The target is bacterial gluconokinase.

Target sequence: MIVIVCGVSGTGKSTIGKMLADALALPFYDADDFHPKANVQKMQSGKPLNDEDRQPWLLDLATQLANWERKEGAVLACSALKAAYRETLAAKCASPIEWIILHGSKALLTERLGARKDHFFEPKLLESQLNTLELPDNVSVVDIQPPPEDIVQSIVARLTNS

Starting binder: QLPAYAQYLRYLFRKIARARTRAEFRYYQRSFLRVMRKRKGSEKEAEAQALIDALEAAKRSGSGGGFRISSSDYRALRKEFLRLLQ

Computed backbone of the complex, before any changes:
Amino acid sequence: MIVIVCGVSGTGKSTIGKMLADALALPFYDADDFHPKANVQKMQSGKPLNDEDRQPWLLDLATQLANWERKEGAVLACSALKAAYRETLAAKCASPIEWIILHGSKALLTERLGARKDHFFEPKLLESQLNTLELPDNVSVVDIQPPPEDIVQSIVARLTNS
Amino acid sequence: QLPAYAQYLRYLFRKIARARTRAEFRYYQRSFLRVMRKRKGSEKEAEAQALIDALEAAKRSGSGGGFRISSSDYRALRKEFLRLLQ
């Protein structure tokens, strides 16, 4: 089983992803750990990545996801805001990816990002991510208003209902 | 209400019982045993392995050679599974 936990900054992708991986007894990965050095340097300089920068990174992740699927499975935290990015990530897996799109109101995300002690909050970055986000038409969207434990419970209930 | 891992174990047990090929069966078996070991320890994992072996034997003895389990065998083995969750 491959699960990808998506969403903009402040949705709790890494927190929910780690808790979900623990519940499923799967390894957890963060897509940001897979960036090529050039992308890391560009982001550290404060410059945003473009789609040309993302393509090698998404293709490497697609290869990793297929490898993890053949082994034991995985939970991956990845923003994956555009449908085209999600298509690239899924391209090499044999089975459908379990997409979890963490989503909340701009007000809730602004409150959560503004409360973080270890990060500088930039409202324009949140707005850019929300404008980039292409929500799928399916039931992959998960509301982040509940506590993390209840969010994980609801995700597992969705993954196990059939 | 069941914990998230127990809900997942119930799902995995159902997928193993409904598996139509040995490859599908072993795929879900690996996940089932991994979760059992992590949450219940190696002694419970050994009991879970015995349950999975009984499930495989019941599926192999199904009529038509289709790798399928009867409703009565499924209910009996599901009761044993539910005891392991306690």

Nothing here is measured in the lab: all structures and effects on binding are a model's predictions.

Q: Trial 1 makes Q7A, Y8V, Y11P and V35P in the starting binder. What happens?

A: The set is predicted to be deleterious. Beforehand, Tyr8 and Tyr11 in the binder's first helix rest against target Leu24 and Thr160, respectively, while binder Gln7 only grazes the surface. Val35, in the binder's second helix, meets target Ala25. The model cannot place the variant reliably. Proline disrupts helical hydrogen bonding, so one in each helix is a plausible cause, though no replacement is isolated.

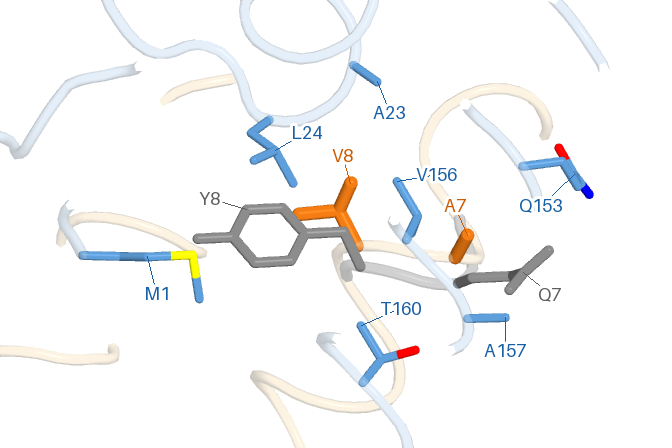
Y8V and Q7A, overlaid on the earlier pose near target Leu24, Val156 and Thr160, with old side chains gray, new ones orange and target residues blue. Here and below, any dashes link polar atoms that lie close in one sampled model; the text goes by what most predictions agree on, which may be fewer bonds.

Q: How do L2M, R14Y, R18E and R39M fare in trial 2?

A: By the model, this variant is less likely to bind than the start. In the starting binder, Arg14 hydrogen-bonds to the backbone of target Thr160 and Ser162, and Arg39 holds target Asp22 through a salt bridge and a backbone hydrogen bond. Binder Leu2 and Arg18 are peripheral. Giving up the arginines' polar contacts may hurt, but no dependable pose shows what replaces them.

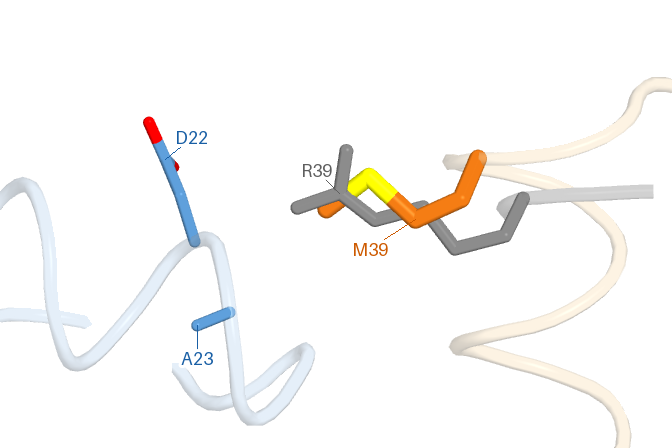
R39M beside target Asp22 and Ala23.

Q: What about R34W and V35T in trial 3?

A: The pair is predicted to be deleterious. Both original residues lie against target Ala25, and binder Arg34 also hydrogen-bonds to its backbone. The variant's placement is uncertain. A bulky tryptophan may fit poorly here, or polar threonine may suit alanine's methyl group less well than valine does.

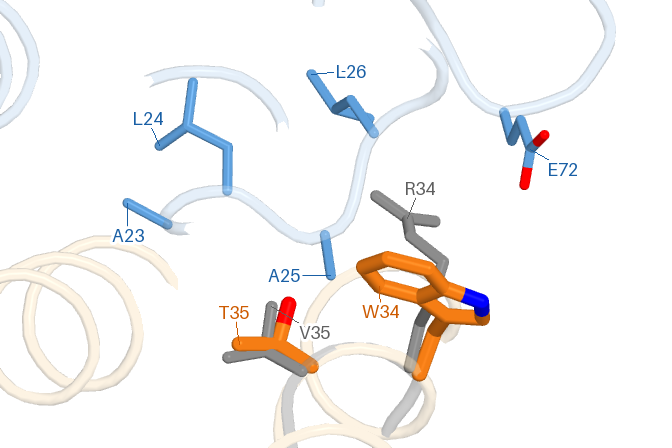
R34W and V35T, overlaid on the earlier pose near target Ala25 and Glu72.

Q: Trial 4 pairs R34N with R39L. What is the effect?

A: It is predicted to be neutral, so the start remains the running best. Binder Asn34 keeps the hydrogen bond to the backbone of target Ala25 and adds one to target Glu72. Binder Leu39 gives up arginine's polar links to target Asp22 and leans on target Ala25. The first helix also gains packing against target Thr160 and Met1, so gains may offset losses.

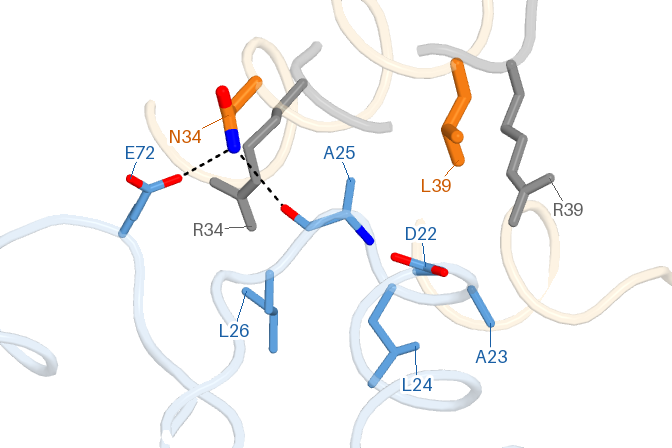
R34N and R39L with target Asp22, Ala25 and Glu72.

Q: What do R18M and R39W do in trial 5?

A: They are predicted to be beneficial, and both are carried forward. Binder Trp39 loses the salt bridge but keeps the backbone hydrogen bond to target Asp22, and lays its ring against that residue and target Ala23. Binder Met18 has no lasting contact, where arginine skimmed target Ser162.

Elsewhere, binder Tyr5 and Lys38 gain packing against target Ala23 and Asp22, respectively, while binder Arg14 loses its bond to target Thr160. A ring that both packs and donates a hydrogen bond may explain the gain, although R39W is not tested alone.

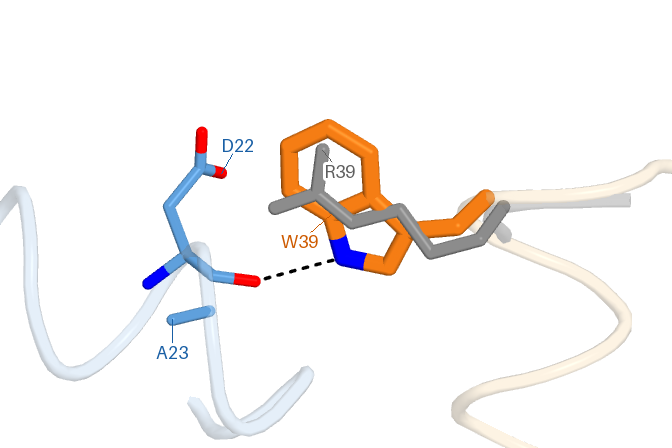
R39W beside target Asp22 and Ala23.

Q: Trial 6 introduces R14K and Y27K. How does the design respond?

A: It is more likely to bind, by the model, and becomes the running best. Binder Arg14 only brushes target Thr160 by now, while binder Tyr27 hydrogen-bonds to the backbone of target Met1. Neither new lysine keeps a consistent contact, so the contacts do not explain the improvement.

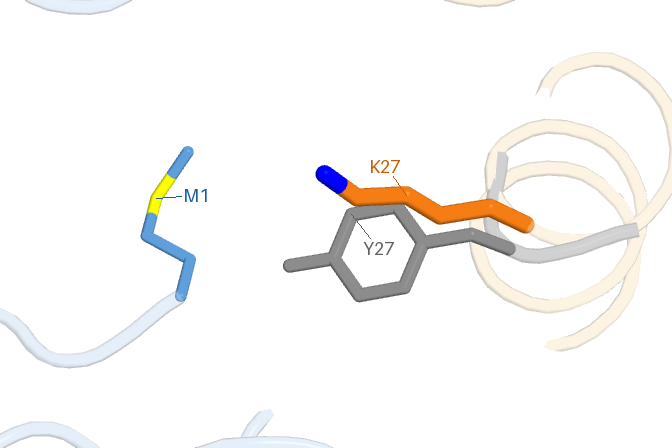
Y27K near target Met1.

Q: What does Y8F do by itself in trial 7?

A: This replacement is predicted to be strongly deleterious. Binder Tyr8 nestles against target Leu24 and Thr160, whereas the phenylalanine variant has no trustworthy pose. Only a hydroxyl is removed, which suggests that this group matters, though the packing contacts alone do not show why.

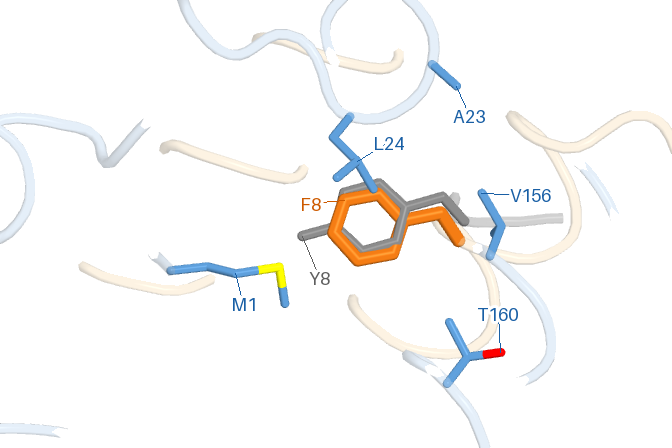
Y8F among target Leu24, Val156 and Thr160.

Q: And Y11E in trial 8?

A: The model makes this variant far less likely to bind and cannot settle on its placement. Binder Tyr11 lies against target Thr160. Glutamate removes the ring and brings a negative charge, which may be costly to bury without a partner.

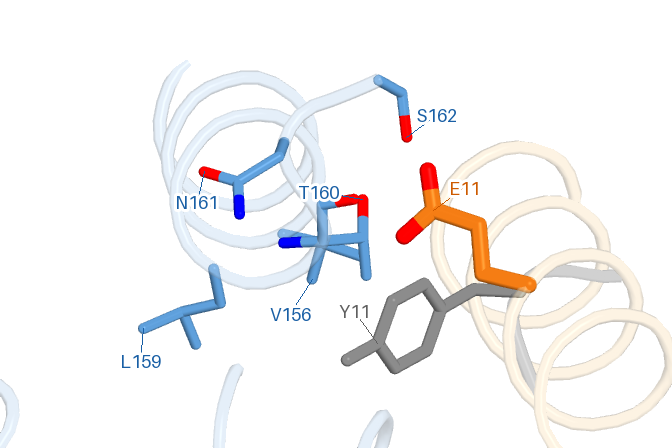
Y11E, overlaid on the earlier pose near target Val156, Thr160 and Asn161.

Q: Trial 9 combines Q7E, Y11R, R34T and V35A. What follows?

A: The combination is predicted to be strongly deleterious, with no reliable pose. In the running best, Gln7 touches target Val156 and Ala157 and hydrogen-bonds to the latter's backbone, while binder Tyr11 meets target Thr160. Binder Arg34 and Val35 cover target Ala25, and the arginine forms a salt bridge with target Glu72. New charges on one helix and shorter side chains on the other may disturb both patches.

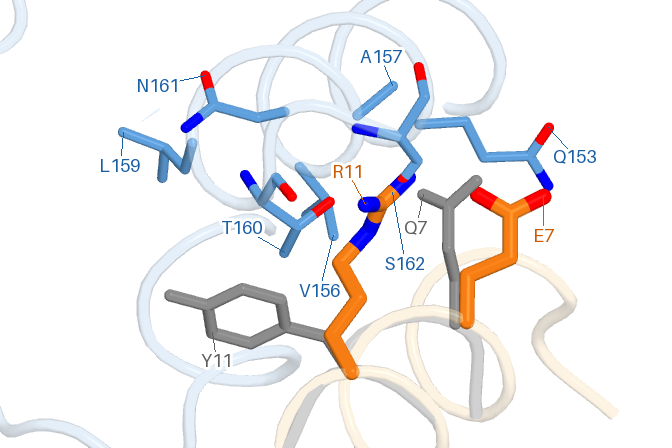
Q7E and Y11R, overlaid on the earlier pose near target Val156, Ala157 and Thr160.

Q: Where do P3L, A4T, Q7E and R34I lead in trial 10?

A: To a design that is far less likely to bind, by the model. Binder Ala4 sits against target Gln153, which Pro3 in the binder's opening loop just reaches. Binder Gln7 and Arg34 supply hydrogen bonds to the target's backbone. The new contacts are uncertain, but threonine and isoleucine branch close to the backbone and may suit these helical sites poorly. Q7E is another suspect, shared with trial 9.

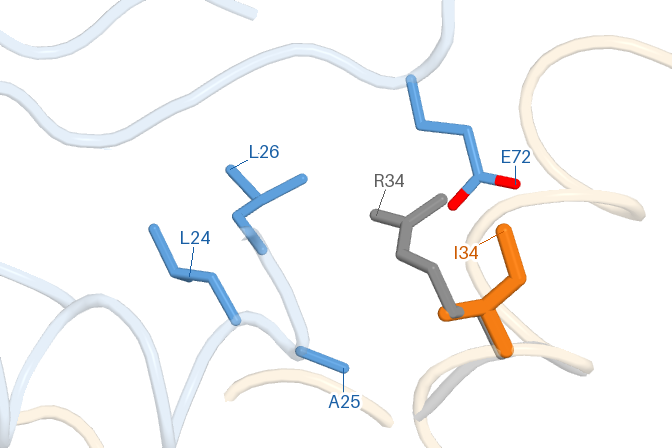
R34I, overlaid on the earlier pose near target Ala25 and Glu72.

Q: What is the effect of K15R in trial 11?

A: It is predicted to be neutral and is not kept. Neither lysine nor arginine at this first-helix position holds a steady contact with the target, and the positive charge is preserved.

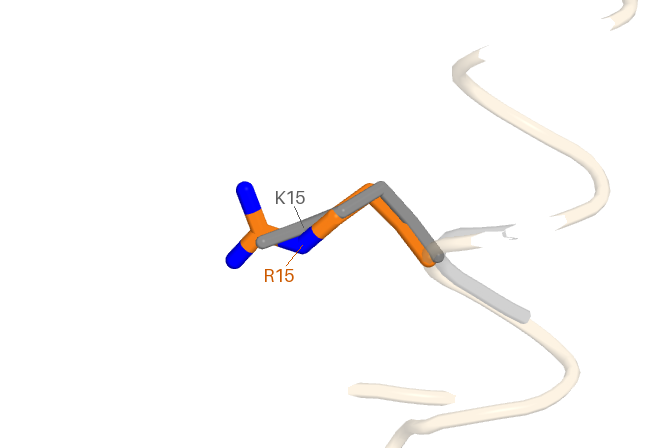
K15R, with no target residue close enough to be drawn.

Q: How does Q7L fare in trial 12?

A: The variant is about as likely to bind, by the model, so the running best stands. Binder Leu7 cannot make glutamine's hydrogen bond to target Ala157 and only skims target Gln153, Val156 and Thr160. Binder Ala4 gains packing against target Val156, which may compensate.

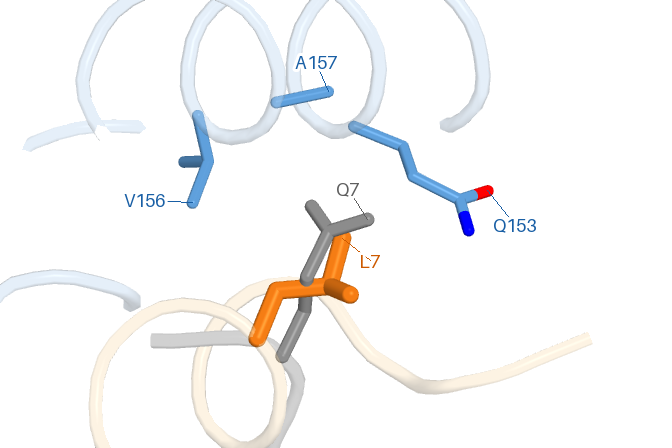
Q7L beside target Gln153, Val156 and Ala157.

Q: Trial 13 makes R34M and W39H. What is the result?

A: The pair is predicted to be neutral and is set aside. Binder Met34 loses arginine's hydrogen bond to target Ala25 and salt bridge to target Glu72. Binder His39 retains tryptophan's packing and backbone hydrogen bond at target Asp22, but not its contact with target Ala23. Binder Gln7 also stops packing against target Ala157. These lost contacts appear dispensable here.

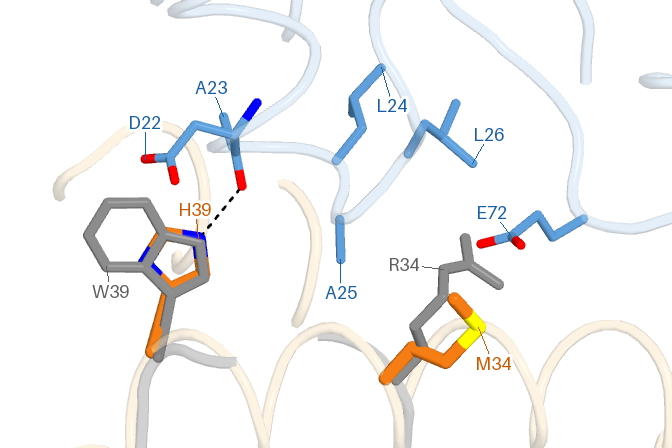
R34M and W39H with target Asp22, Ala25 and Glu72.

Q: What happens when trial 14 combines Q7L, Y11Q, S31R and W39H?

A: The set is predicted to be beneficial, and all four enter the running best. Binder Leu7 now presses against target Gln153 and Val156, and binder Tyr8 also reaches that valine. Binder Gln11 keeps tyrosine's contact with target Thr160 and adds a hydrogen bond to it. Binder Arg31 grazes target Met1, where serine had no steady partner, and binder His39 maintains the hold on target Asp22.

An uncharged amide may suit the target's threonine better than the glutamate of trial 8 does, but no single replacement can take the credit.

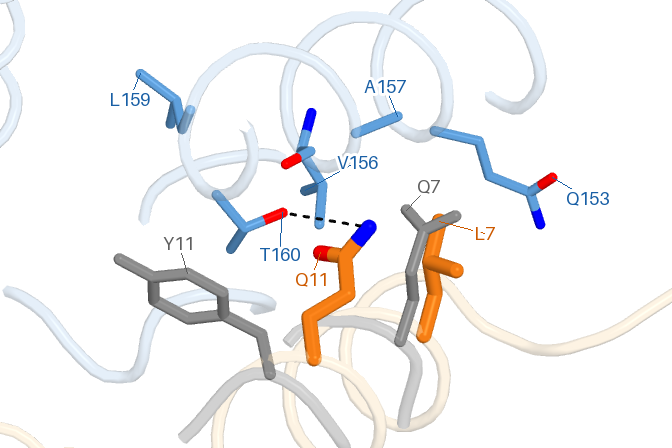
Q7L and Y11Q beside target Gln153, Val156 and Thr160.

Q: What about A4K and R31H in trial 15?

A: Binding becomes far less likely, by the model, and the pose is unresolved. Binder Ala4 lies in light contact with target Ala23, Val152, Gln153 and Val156, a largely nonpolar spot that may not accommodate a long, charged lysine. Binder Arg31 only brushes target Met1, but its replacement could also contribute.

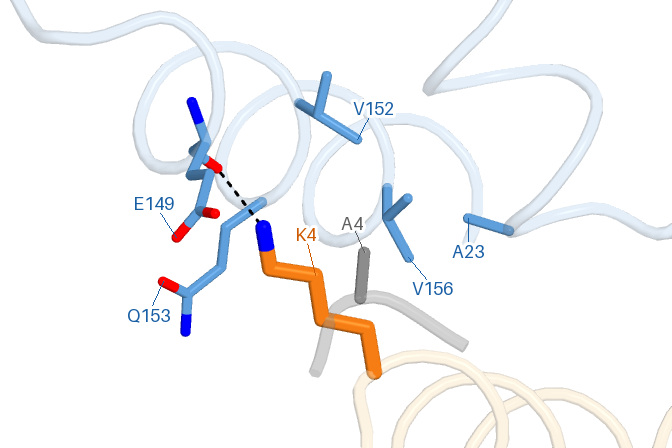
A4K among target Ala23, Val152, Gln153 and Val156.

Q: Trial 16 brings P3G, Y5W, L7Q and Q11N. How does it turn out?

A: These replacements are predicted to be strongly deleterious. In the running best, Pro3 skims target Gln153, Tyr5 meets target Ala23, Leu7 covers target Gln153 and Val156, and Gln11 bonds to target Thr160. With no credible pose for the variant, the causes are guesses: glycine may loosen the loop, tryptophan may crowd its site, or asparagine may fall short. Glutamine at position 7 is tolerated in earlier designs.

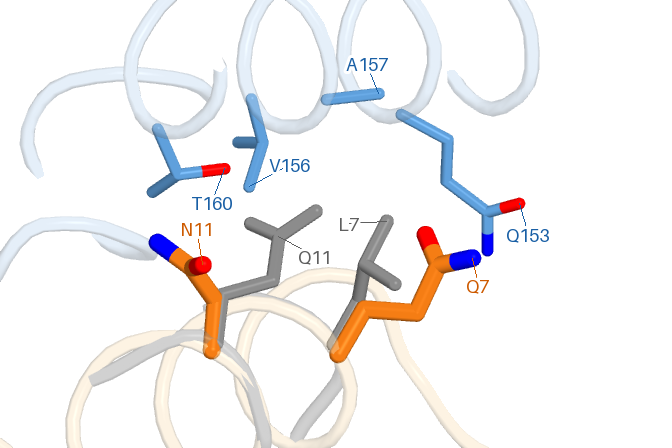
L7Q and Q11N, overlaid on the earlier pose near target Gln153, Val156 and Thr160.

Q: What does K15R do to the running best in trial 17?

A: It is predicted to be beneficial and is kept. Binder Lys15 by now hydrogen-bonds to the backbone of target Thr160, and arginine preserves that bond while also lying against target Asn161. Binder Arg31 gains hydrogen bonds to the backbone of target Asn161 and Ser162, although binder Gln11 and Val35 lose their packing against target Thr160 and Ala25, respectively.

The same replacement is neutral in trial 11. Arginine's longer reach and broad, flat end probably help only once this position engages the target.

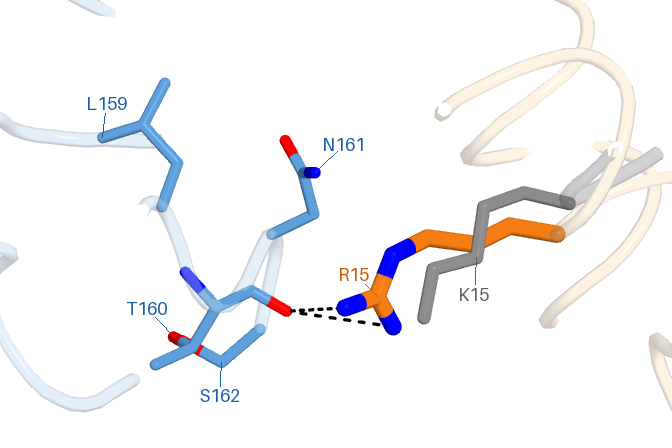
K15R beside target Thr160, Asn161 and Ser162.

The overall best is the design from trial 17, carrying Q7L, Y11Q, R14K, K15R, R18M, Y27K, S31R and R39H. By the model, it is far more likely to bind than the start, and its interface is predicted with confidence.

Final binder: QLPAYALYLRQLFKRIAMARTRAEFRKYQRRFLRVMRKHKGSEKEAEAQALIDALEAAKRSGSGGGFRISSSDYRALRKEFLRLLQ

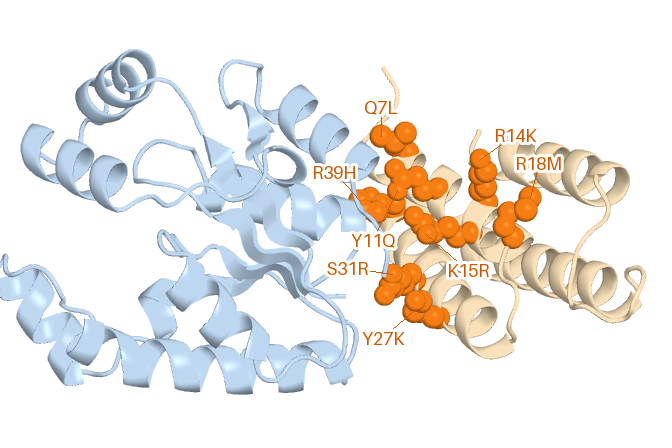
The whole final complex, with the target pale blue, the binder pale orange and side chains that differ from the start as orange spheres.

The predictions favor a binder that covers a small nonpolar patch and surrounds it with hydrogen bonds to the target's backbone. On the first helix, binder Tyr8 lies against target Leu24, Val156 and Leu159 and hydrogen-bonds to target Asn161, so it seems to need its hydroxyl along with its ring. Binder Tyr5 and Leu7 extend the packing, and an uncharged Gln11 bonds to target Val156 and Asn161. The target's tail, Thr160 to Ser162, suits long hydrogen-bond donors, supplied by binder Arg15, Lys27, Tyr28 and Arg31.

Further along the second helix, the favored designs have a hydrogen-bonding ring, histidine or tryptophan, at position 39 against target Asp22. Binder Lys38 pairs with that aspartate's charge, and binder Val35 meets target Leu24. Binder Arg34 engages target Leu24, Ala25 and Glu72, though asparagine and methionine each appear there in neutral pairs.

The clearest things to avoid, by the predictions, are phenylalanine at binder position 8 and glutamate at 11. Prolines within the helices, lysine at 4 and glutamate at 7 also look unfavorable, but that evidence comes only from combined replacements.